# Fitting a minibinder to a strand of LptC

An exposed strand poses a particular chemical problem. Its backbone offers hydrogen bonds that water can satisfy just as well, so a binder has to line up with them while also accommodating a mixture of polar and nonpolar side chains. Here the strand belongs to Thermoflavifilum LptC, the periplasmic protein of the lipopolysaccharide export ABC transporter.

Target sequence: MMLRVDQYMGLLAAGLVLCVNTGCVNKLEDIHALHAPFINVETADSVRILYSQNGRVRAEIQAPYLKHYQTDTPRVVMYGGLQAHFFNDSLQVESTLTAEKGVLYEENNRIAVEHHVVVMNVKGERLECDSLYWDPSRQIFVAPGRVKITTASQLIYGKGLEASADFTTYKVLQVENSQIMVNKSELPGS

Starting minibinder, 85 residues: NFSPANPAYRLEFDLPRRTMLAIPLEDPSRRREVPLTDDEVAAIAAGFARVPIRDAEAEDLPDGSTRFRFFADGERLNITVPPLN

Here is the predicted structure of the unmutated complex.
């Protein structure tokens, strides 16, 4: 039986920060002596991670399960469904993301989410895609594959998308077949 | 005034084929298709890409044609479909 959720959230969040800052976290060589191959993976339940940039909270990410791989490619994998809230400068939620899986690559701070990715902003605009990643050098989210955007009156299909950090602005790179719902004008045309 | 028909039309764009299909929602059998110019395709693509097409409206004209008006990327675009029959 696994440990209680709240205990693991606090421990894993602190452990993640500690692993990044200390450089000497555990005794991997001792672990290998007991089992070969031995898995350098920490697990947690009911995880809540706060992401900050320039001293400001930008996102809050929650998932029921997390694995922290302390291998040659150190990474945090969140799975079982995740939810993220993205904040404006006033700490108000500007958008919400859901996906089945997320990965944070610790060496370059690259974040990827995949499988049934849905982003909903406060305007009620909805983005759907299979894969979405954060590009830290460009400070944008990128969806490299097919995207679907739904608004109150529009349905937009395309390939490729770039979006701001809070998903308040976006660009579809190649617009495909798209639709718009149109009302009748109540005034004569000019 | 009886009908709250909002929306009244669905416009479907096939940008590779450079066409727009106008479908009246109350009677989809009265759909009409028109070709788009290169400039119209570019304006529609830009509107869907960066700034959602704002304030799209339809006006049924006395001759039976329908004029669709769009505000996209700060530009005005009018597309007219001919009368049915």
């Amino acid at each position: 039986m696994m440990l209680r959720v709240d205990q693991y959230m606090g421990l894993l969040a602190a452990g993640l920060v500690l692993c990044v800052n200390t450089g000497c976290v555990n005794k991997l060589e001792d672990i290998h002596a007991l089992h070969a191959p031995f898995i350098n993976v920490e697990t947690a339940d009911s995880v809540r991670i706060l992401y900050s940039q320039n001293g400001r909270v930008r996102a809050e990410i929650q998932a029921p399960y997390l694995k922290h791989y302390q291998t040659d490619t150190p990474r945090v994998v969140m799975y079982g469904g995740l939810q993220a809230h993205f904040f404006n400068d006033s700490l108000q939620v500007e958008s919400t993301l859901t996906a089945e899986k997320g990965v944070l690559y610790e060496e370059n701070n690259r974040i990827a989410v995949e499988h049934h990715v849905v982003v909903m902003n406060v305007k009620g605009e909805r983005l759907e895609c299979d894969s979405l990643y954060w590009d830290p050098s460009r400070q944008i989210f990128v969806a490299p594959g097919r995207v679907k955007i739904t608004t109150a009156s529009q349905l937009i299909y395309g390939k490729g998308l770039e979006a701001s950090a809070d998903f308040t602005t976006y660009k579809v790179l190649q617009v495909e077949n798209s639709q718009i719902m149109v009302n009748k004008s109540e005034l004569p045309g000019s | 005034n009886f009908s709250p028909a909002n929306p009244a039309y669905r416009l479907e764009f096939d940008l590779p084929r450079r066409t727009m299909l106008a479908i009246p929602l109350e009677d989809p059998s009265r759909r009409r298709e028109v070709p788009l110019t290169d400039d119209e395709v570019a304006a529609i693509a830009a509107g869907f890409a960066r700034v959602p097409i704002r304030d799209a409206e339809a006006e049924d004209l006395p001759d039976g044609s329908t004029r669709f008006r769009f505000f996209a990327d700060g530009e005005r675009l009018n597309i007219t479909v001919p009368p049915l029959n």

All structures and binding outcomes here are computed, and none has been checked by experiment.

In the starting model, the binder's first strand, around Ala8 to Phe13, pairs with target Ser178, Ile180 and Val182. Its first helix brings Phe48 against the target, and its fourth strand meets target Asn183 to Ser185. Each mutant is compared with the parent sequence, meaning the best design so far, and mutations are carried forward only when they improve on it.

## 1. p.Arg10Thr/p.Ala49Met

This pair is predicted to destabilize the complex severely. Binder Arg10 lies against target Met181, whereas threonine contacts Gln179. On the helix, Met49 keeps alanine's backbone hydrogen bond with target Val172, but neighboring Phe48 loses contact with target Gln154 and Gln179. The helix may be seated less well, although this mutant alone cannot assign the blame.

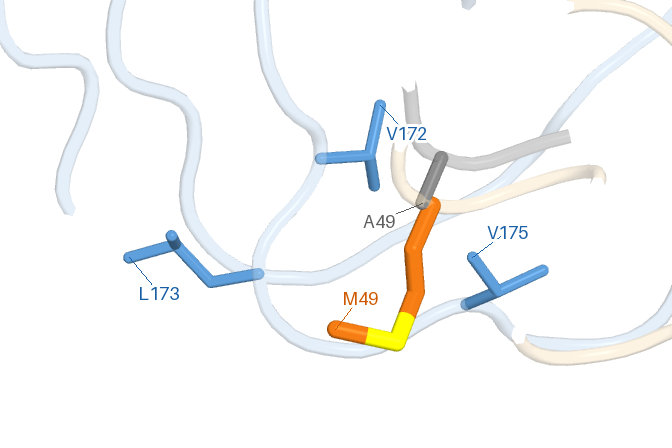
Binder p.Ala49Met near target Val172, Leu173 and Val175, with the old side chain gray, the new one orange and target residues blue. Dashes in these pictures mark polar contacts in a single prediction; the text follows the consensus of the predictions, so the two can differ.

## 2. p.Ala49Trp/p.Glu59Leu

Predicted binding is reduced with these two mutations. Trp49 switches its backbone hydrogen bond from target Val172 to Tyr170 and leans on Tyr170 and Lys171, while binder Phe48 again loses target Gln179. Leu59 gives up glutamate's hydrogen bond to the target Gly189 backbone and touches Ser185. The change of backbone partner suggests that the helix shifts to accommodate the indole.

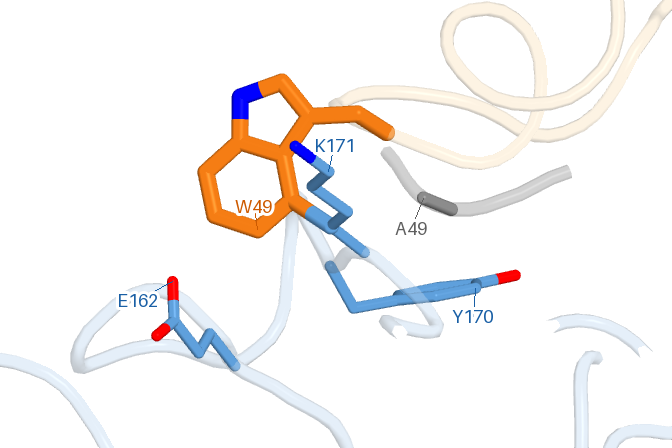
Binder p.Ala49Trp with target Glu162, Tyr170 and Lys171, the old binder superimposed on the new pose.

## 3. p.Glu59Tyr

Tyrosine at this fourth-strand position leaves predicted binding unchanged. The hydrogen bond to target Gly189 gives way to contacts along Ser185, Glu186 and Leu187. That bond therefore looks replaceable, which casts some suspicion on Trp49 in the previous mutant.

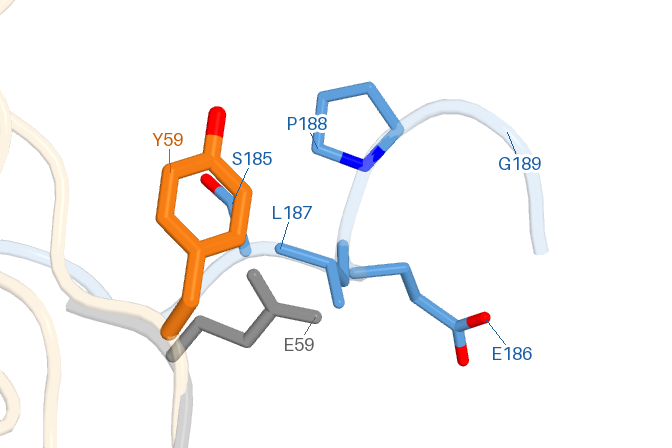
Binder p.Glu59Tyr beside the target stretch from Ser185 to Gly189.

## 4. p.Ala8Trp/p.Glu59Gln

Together these mutations are computed to be neutral. Trp8 does what alanine does, bonding through its backbone to target Val182 and resting against Lys184. Gln59 finds no lasting partner, and binder Asp60 loses its salt bridge to target Lys184. These polar links seem to contribute little, unless the tryptophan offsets their loss.

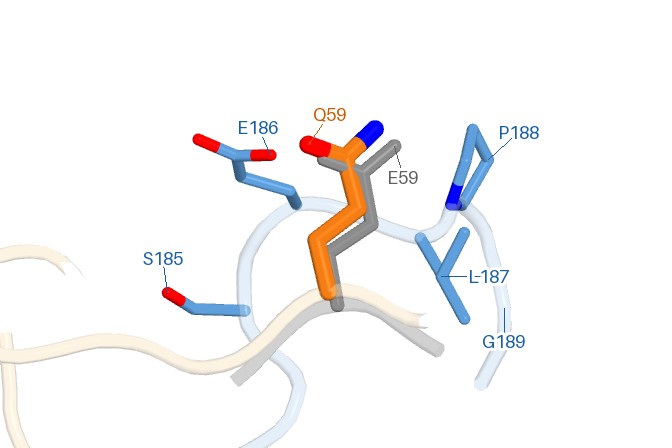
Binder p.Glu59Gln with target residues Ser185 through Gly189.

## 5. p.Tyr9Ile

Isoleucine here makes no appreciable difference to predicted binding. It preserves the first strand's backbone bond from position 9 to target Val182 and adds contact with Lys184. Binder Ala8 loses its contacts with those residues, while Pro7 gains a backbone bond to target Lys184. The end of the strand appears to trade one arrangement for an equivalent one.

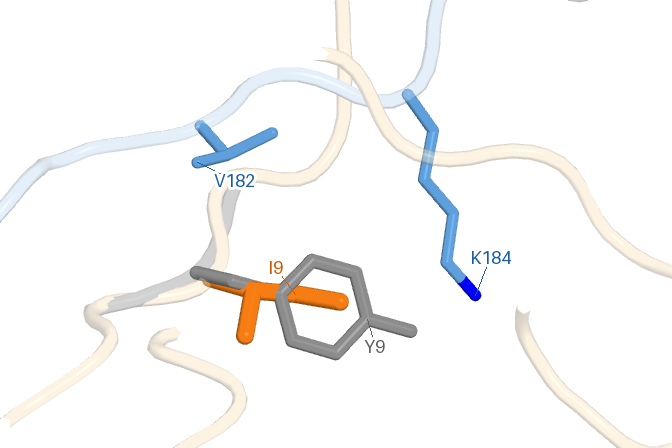
Binder p.Tyr9Ile next to target Val182 and Lys184.

## 6. p.Ser3Asp/p.Glu12Gln

This pair is predicted to stabilize the complex, and the mutant becomes the parent sequence. Ser3, in the binder's N-terminal loop, has no persistent target contact, but Asp3 makes a backbone hydrogen bond to target Asn183. Binder Asn6 gains one too, and Ala8 now touches the same residue.

On the first strand, Gln12 only grazes target Ser178 and Gln179, where glutamate sits against Gln179. Binder Arg10 picks up that contact, and Leu11 loses target Val182. Anchoring of the loop is a plausible source of the gain, but the two mutations cannot be credited separately.

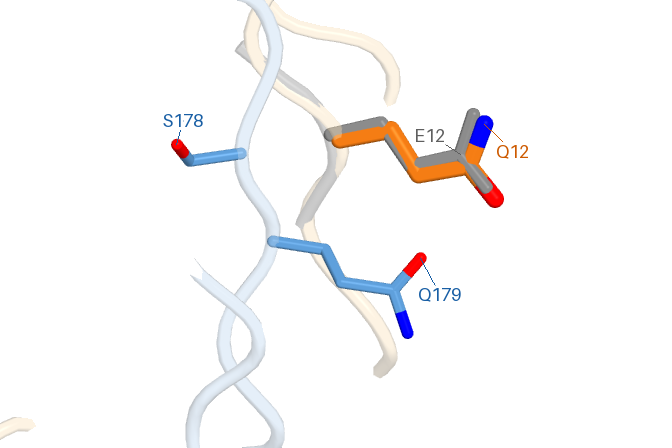
Binder p.Glu12Gln across from target Ser178 and Gln179.

## 7. p.Asp60Trp

Predicted binding is unchanged by this mutation. The fourth strand's salt bridge to target Lys184 is replaced by tryptophan lying against the same residue. Lysine offers both a charged tip and a hydrocarbon stem, so either partner may serve.

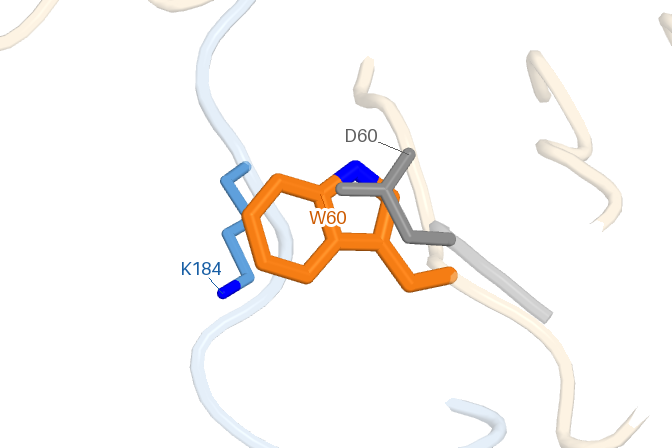
Binder p.Asp60Trp beside target Lys184.

## 8. p.Pro16Asp

Aspartate at position 16 is computed to be favorable and joins the parent sequence. Like proline, it only brushes target Asn177 from the loop after the first strand. Its neighbor Leu15, however, gains a backbone hydrogen bond to that asparagine. Removing the proline ring may let the loop settle more comfortably against the target.

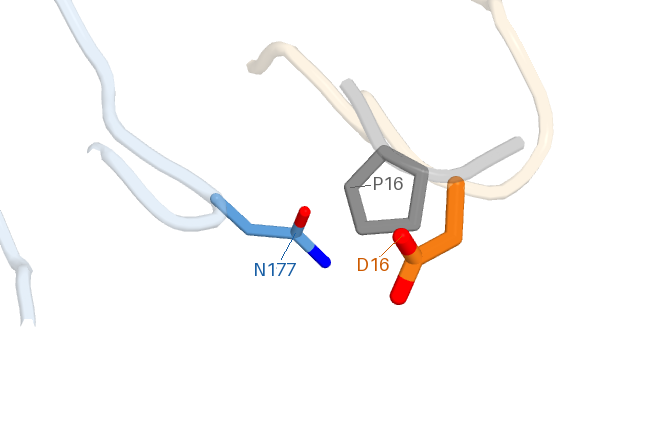
Binder p.Pro16Asp near target Asn177.

## 9. p.Phe13Asn/p.Phe48Asn

Predicted binding is sharply reduced when both phenylalanines become asparagine. Phe48 spans target Gln154, Ile156, Val175 and Ser178 to Ile180. Asn48 still touches Ile156 and Val175 and hydrogen-bonds to Gln154 and Ser178, but no longer reaches Gln179 or Ile180. Binder Asn13 keeps its backbone pairing with target Ser178 and adds a further hydrogen bond to it.

Small amides, which are costly to remove from water, probably cannot repay the loss of buried aromatic surface. How the penalty divides between the two positions is unresolved.

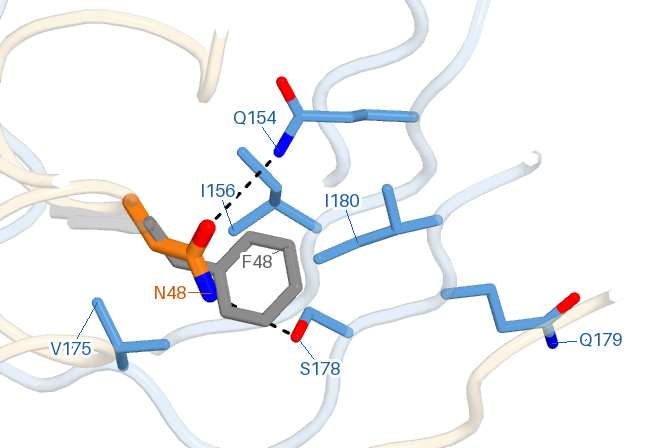
Binder p.Phe48Asn among target Gln154, Ile156, Val175 and Ser178 to Ile180.

## 10. p.Pro52Gly

Glycine in the loop after the helix improves predicted binding and is carried forward. Neither residue does more than skim target Gln154. Elsewhere, binder Leu11, Phe13 and Leu25 gain contact with target Val182, Ile180 and Met181, respectively, while binder Tyr9 and Phe68 lose Val182 and Phe48 loses Gln154. The benefit looks indirect, perhaps because a more flexible loop lets the nonpolar surfaces fit better.

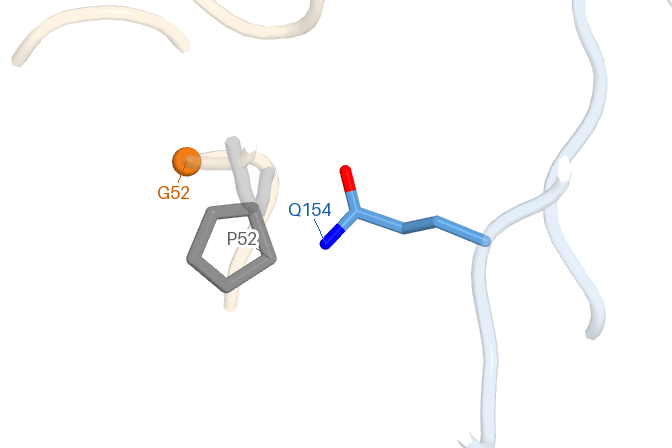
Binder p.Pro52Gly near target Gln154.

## 11. p.Leu11Val

Shortening this first-strand side chain is computed to be neutral. Valine retains the backbone bond with target Ile180 and the contact with Val182, but packing against Ile180 is lost here and at binder Phe13 and Phe48. A new hydrogen bond from binder Gln12 to target Gln179 may partly compensate.

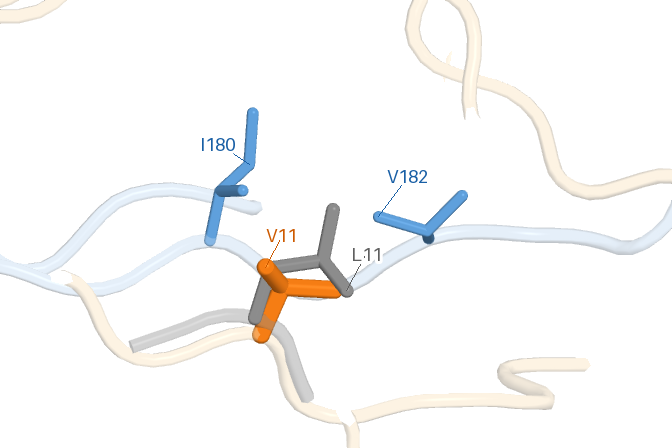
Binder p.Leu11Val with target Ile180 and Val182.

## 12. p.Leu15Val

This loop mutation is predicted neither to stabilize nor to destabilize the complex. Leucine rests on target Val175, whereas valine contacts Glu176 and makes a backbone hydrogen bond to Asn177. The exchange appears to be about even.

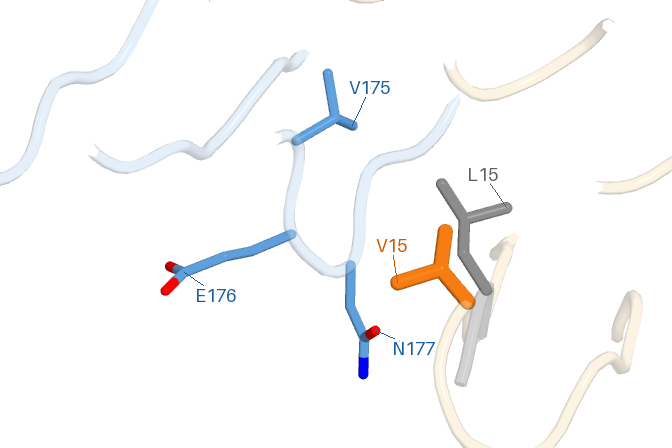
Binder p.Leu15Val beside target Val175, Glu176 and Asn177.

## 13. p.Glu57Arg

Reversing this charge leaves predicted binding where it is. Glu57, on the fourth strand, makes only glancing contact with target Val182, Asn183 and Ser185, while arginine lies along Asn183 and Ser185. None of these partners is charged, which may explain the indifference.

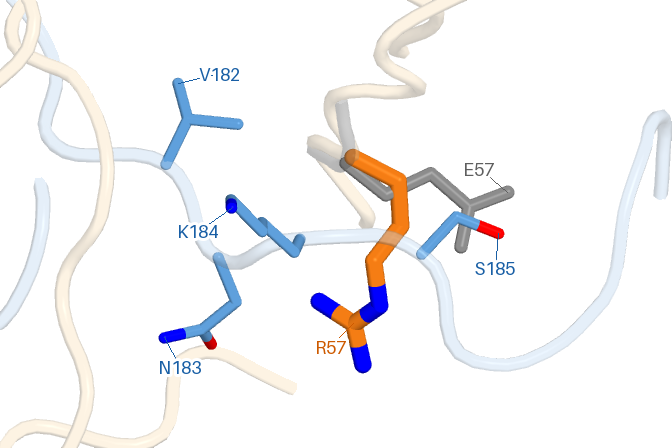
Binder p.Glu57Arg alongside target Val182 to Ser185.

## 14. p.Val51Ser

Serine at position 51 is computed to be unfavorable. From the loop after the helix, valine nestles among target Glu125, Ile149, Ile156 and Tyr170, whereas serine holds no consistent contact. With only this residue changed, the likely cause is that a small hydroxyl side chain cannot cover this largely hydrophobic patch.

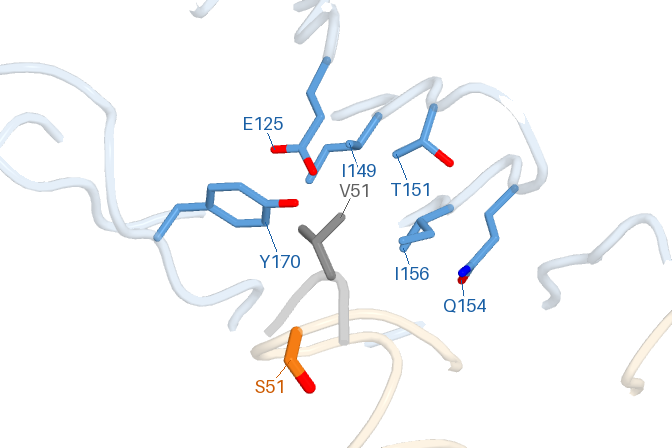
Binder p.Val51Ser with target Glu125, Ile149, Thr151, Gln154, Ile156 and Tyr170.

## 15. p.Arg10Thr

On its own, this mutation leaves predicted binding unchanged. Threonine keeps arginine's contact with target Gln179 but loses Met181, as does binder Leu25, while binder Gln12 gains a hydrogen bond to Gln179. This points to p.Ala49Met as the main liability in mutant 1, with the caveat that the parent sequence has since changed.

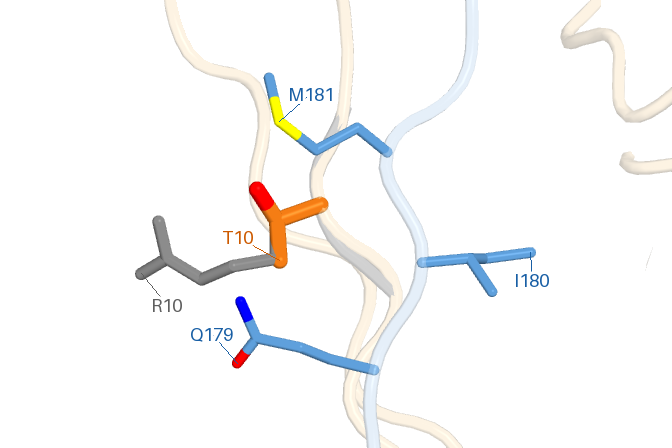
Binder p.Arg10Thr across from target Gln179, Ile180 and Met181.

## 16. p.Glu57Trp

Tryptophan at position 57 is computed to be neutral. It lies against target Asn183, Lys184 and Ser185, a loop that glutamate hardly reaches. As with arginine, more contact with this polar stretch brings no evident reward.

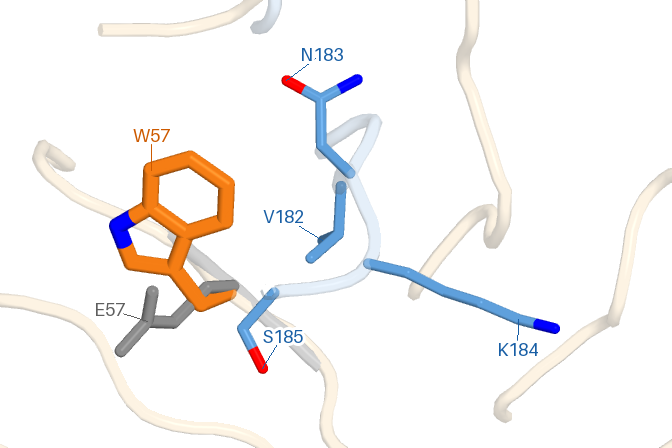
Binder p.Glu57Trp alongside target Val182 to Ser185.

## 17. p.Pro7Ala

Predicted binding holds steady with alanine just ahead of the first strand. Proline sits against target Met181, whereas alanine only grazes Met181 to Asn183, and binder Ala8 loses its contact with Asn183. These contacts seem dispensable, and removing a proline evidently does not always help.

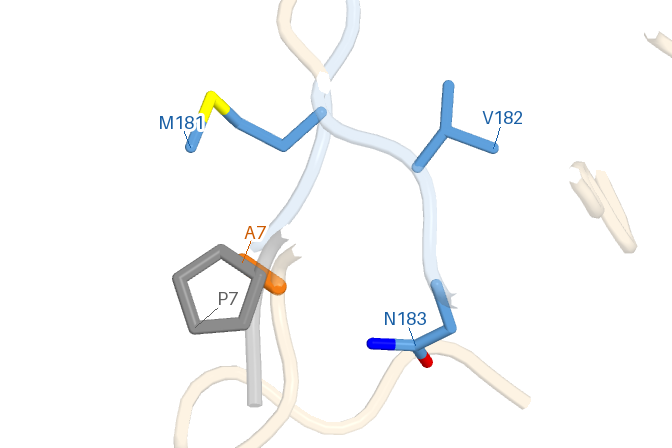
Binder p.Pro7Ala near target Met181, Val182 and Asn183.

## The resulting design and what the site asks for

The best design carries p.Ser3Asp/p.Glu12Gln/p.Pro16Asp/p.Pro52Gly, and its predicted binding is greatly improved over the start, with a confidently modelled interface.

Final sequence: NFDPANPAYRLQFDLDRRTMLAIPLEDPSRRREVPLTDDEVAAIAAGFARVGIRDAEAEDLPDGSTRFRFFADGERLNITVPPLN

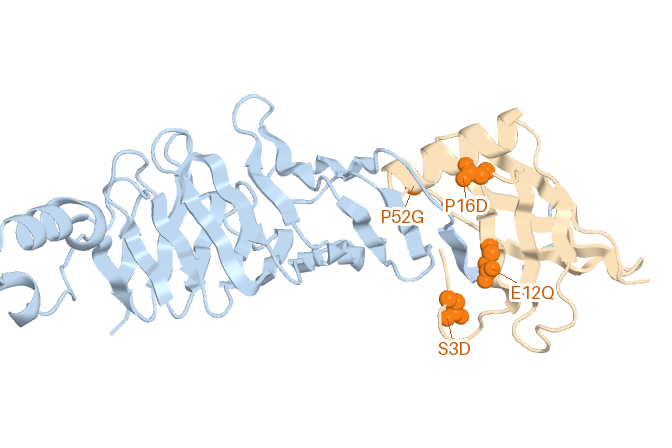
The whole final complex, with the target pale blue, the binder pale orange and side chains that differ from the start as orange spheres.

The predictions favor a binder that pairs its backbone with the target and covers the adjacent hydrophobic surface. Binder Ala8, Tyr9, Leu11 and Phe13 pair along target Ser178 to Val182, Ala49 bonds to target Val172, and Ala58 to target Asn183 and Ser185. Nonpolar side chains are preferred at binder position 51, where valine meets target Ile149, Ile156 and Tyr170, and at positions 13 and 48, tested only together, whose rings meet target Ile180.

Around this core, the models favor aspartate at binder position 16 and glycine at 52 over proline, along with the Asp3 and Gln12 combination. Positions 11 and 15 accept leucine or valine. Positions 7 to 10, 57, 59 and 60 tolerate substitution, but added bulk on the fourth strand earns nothing. The changes to avoid are small polar replacements for Val51 or the phenylalanine pair, even when they add hydrogen bonds, and probably large side chains in place of Ala49.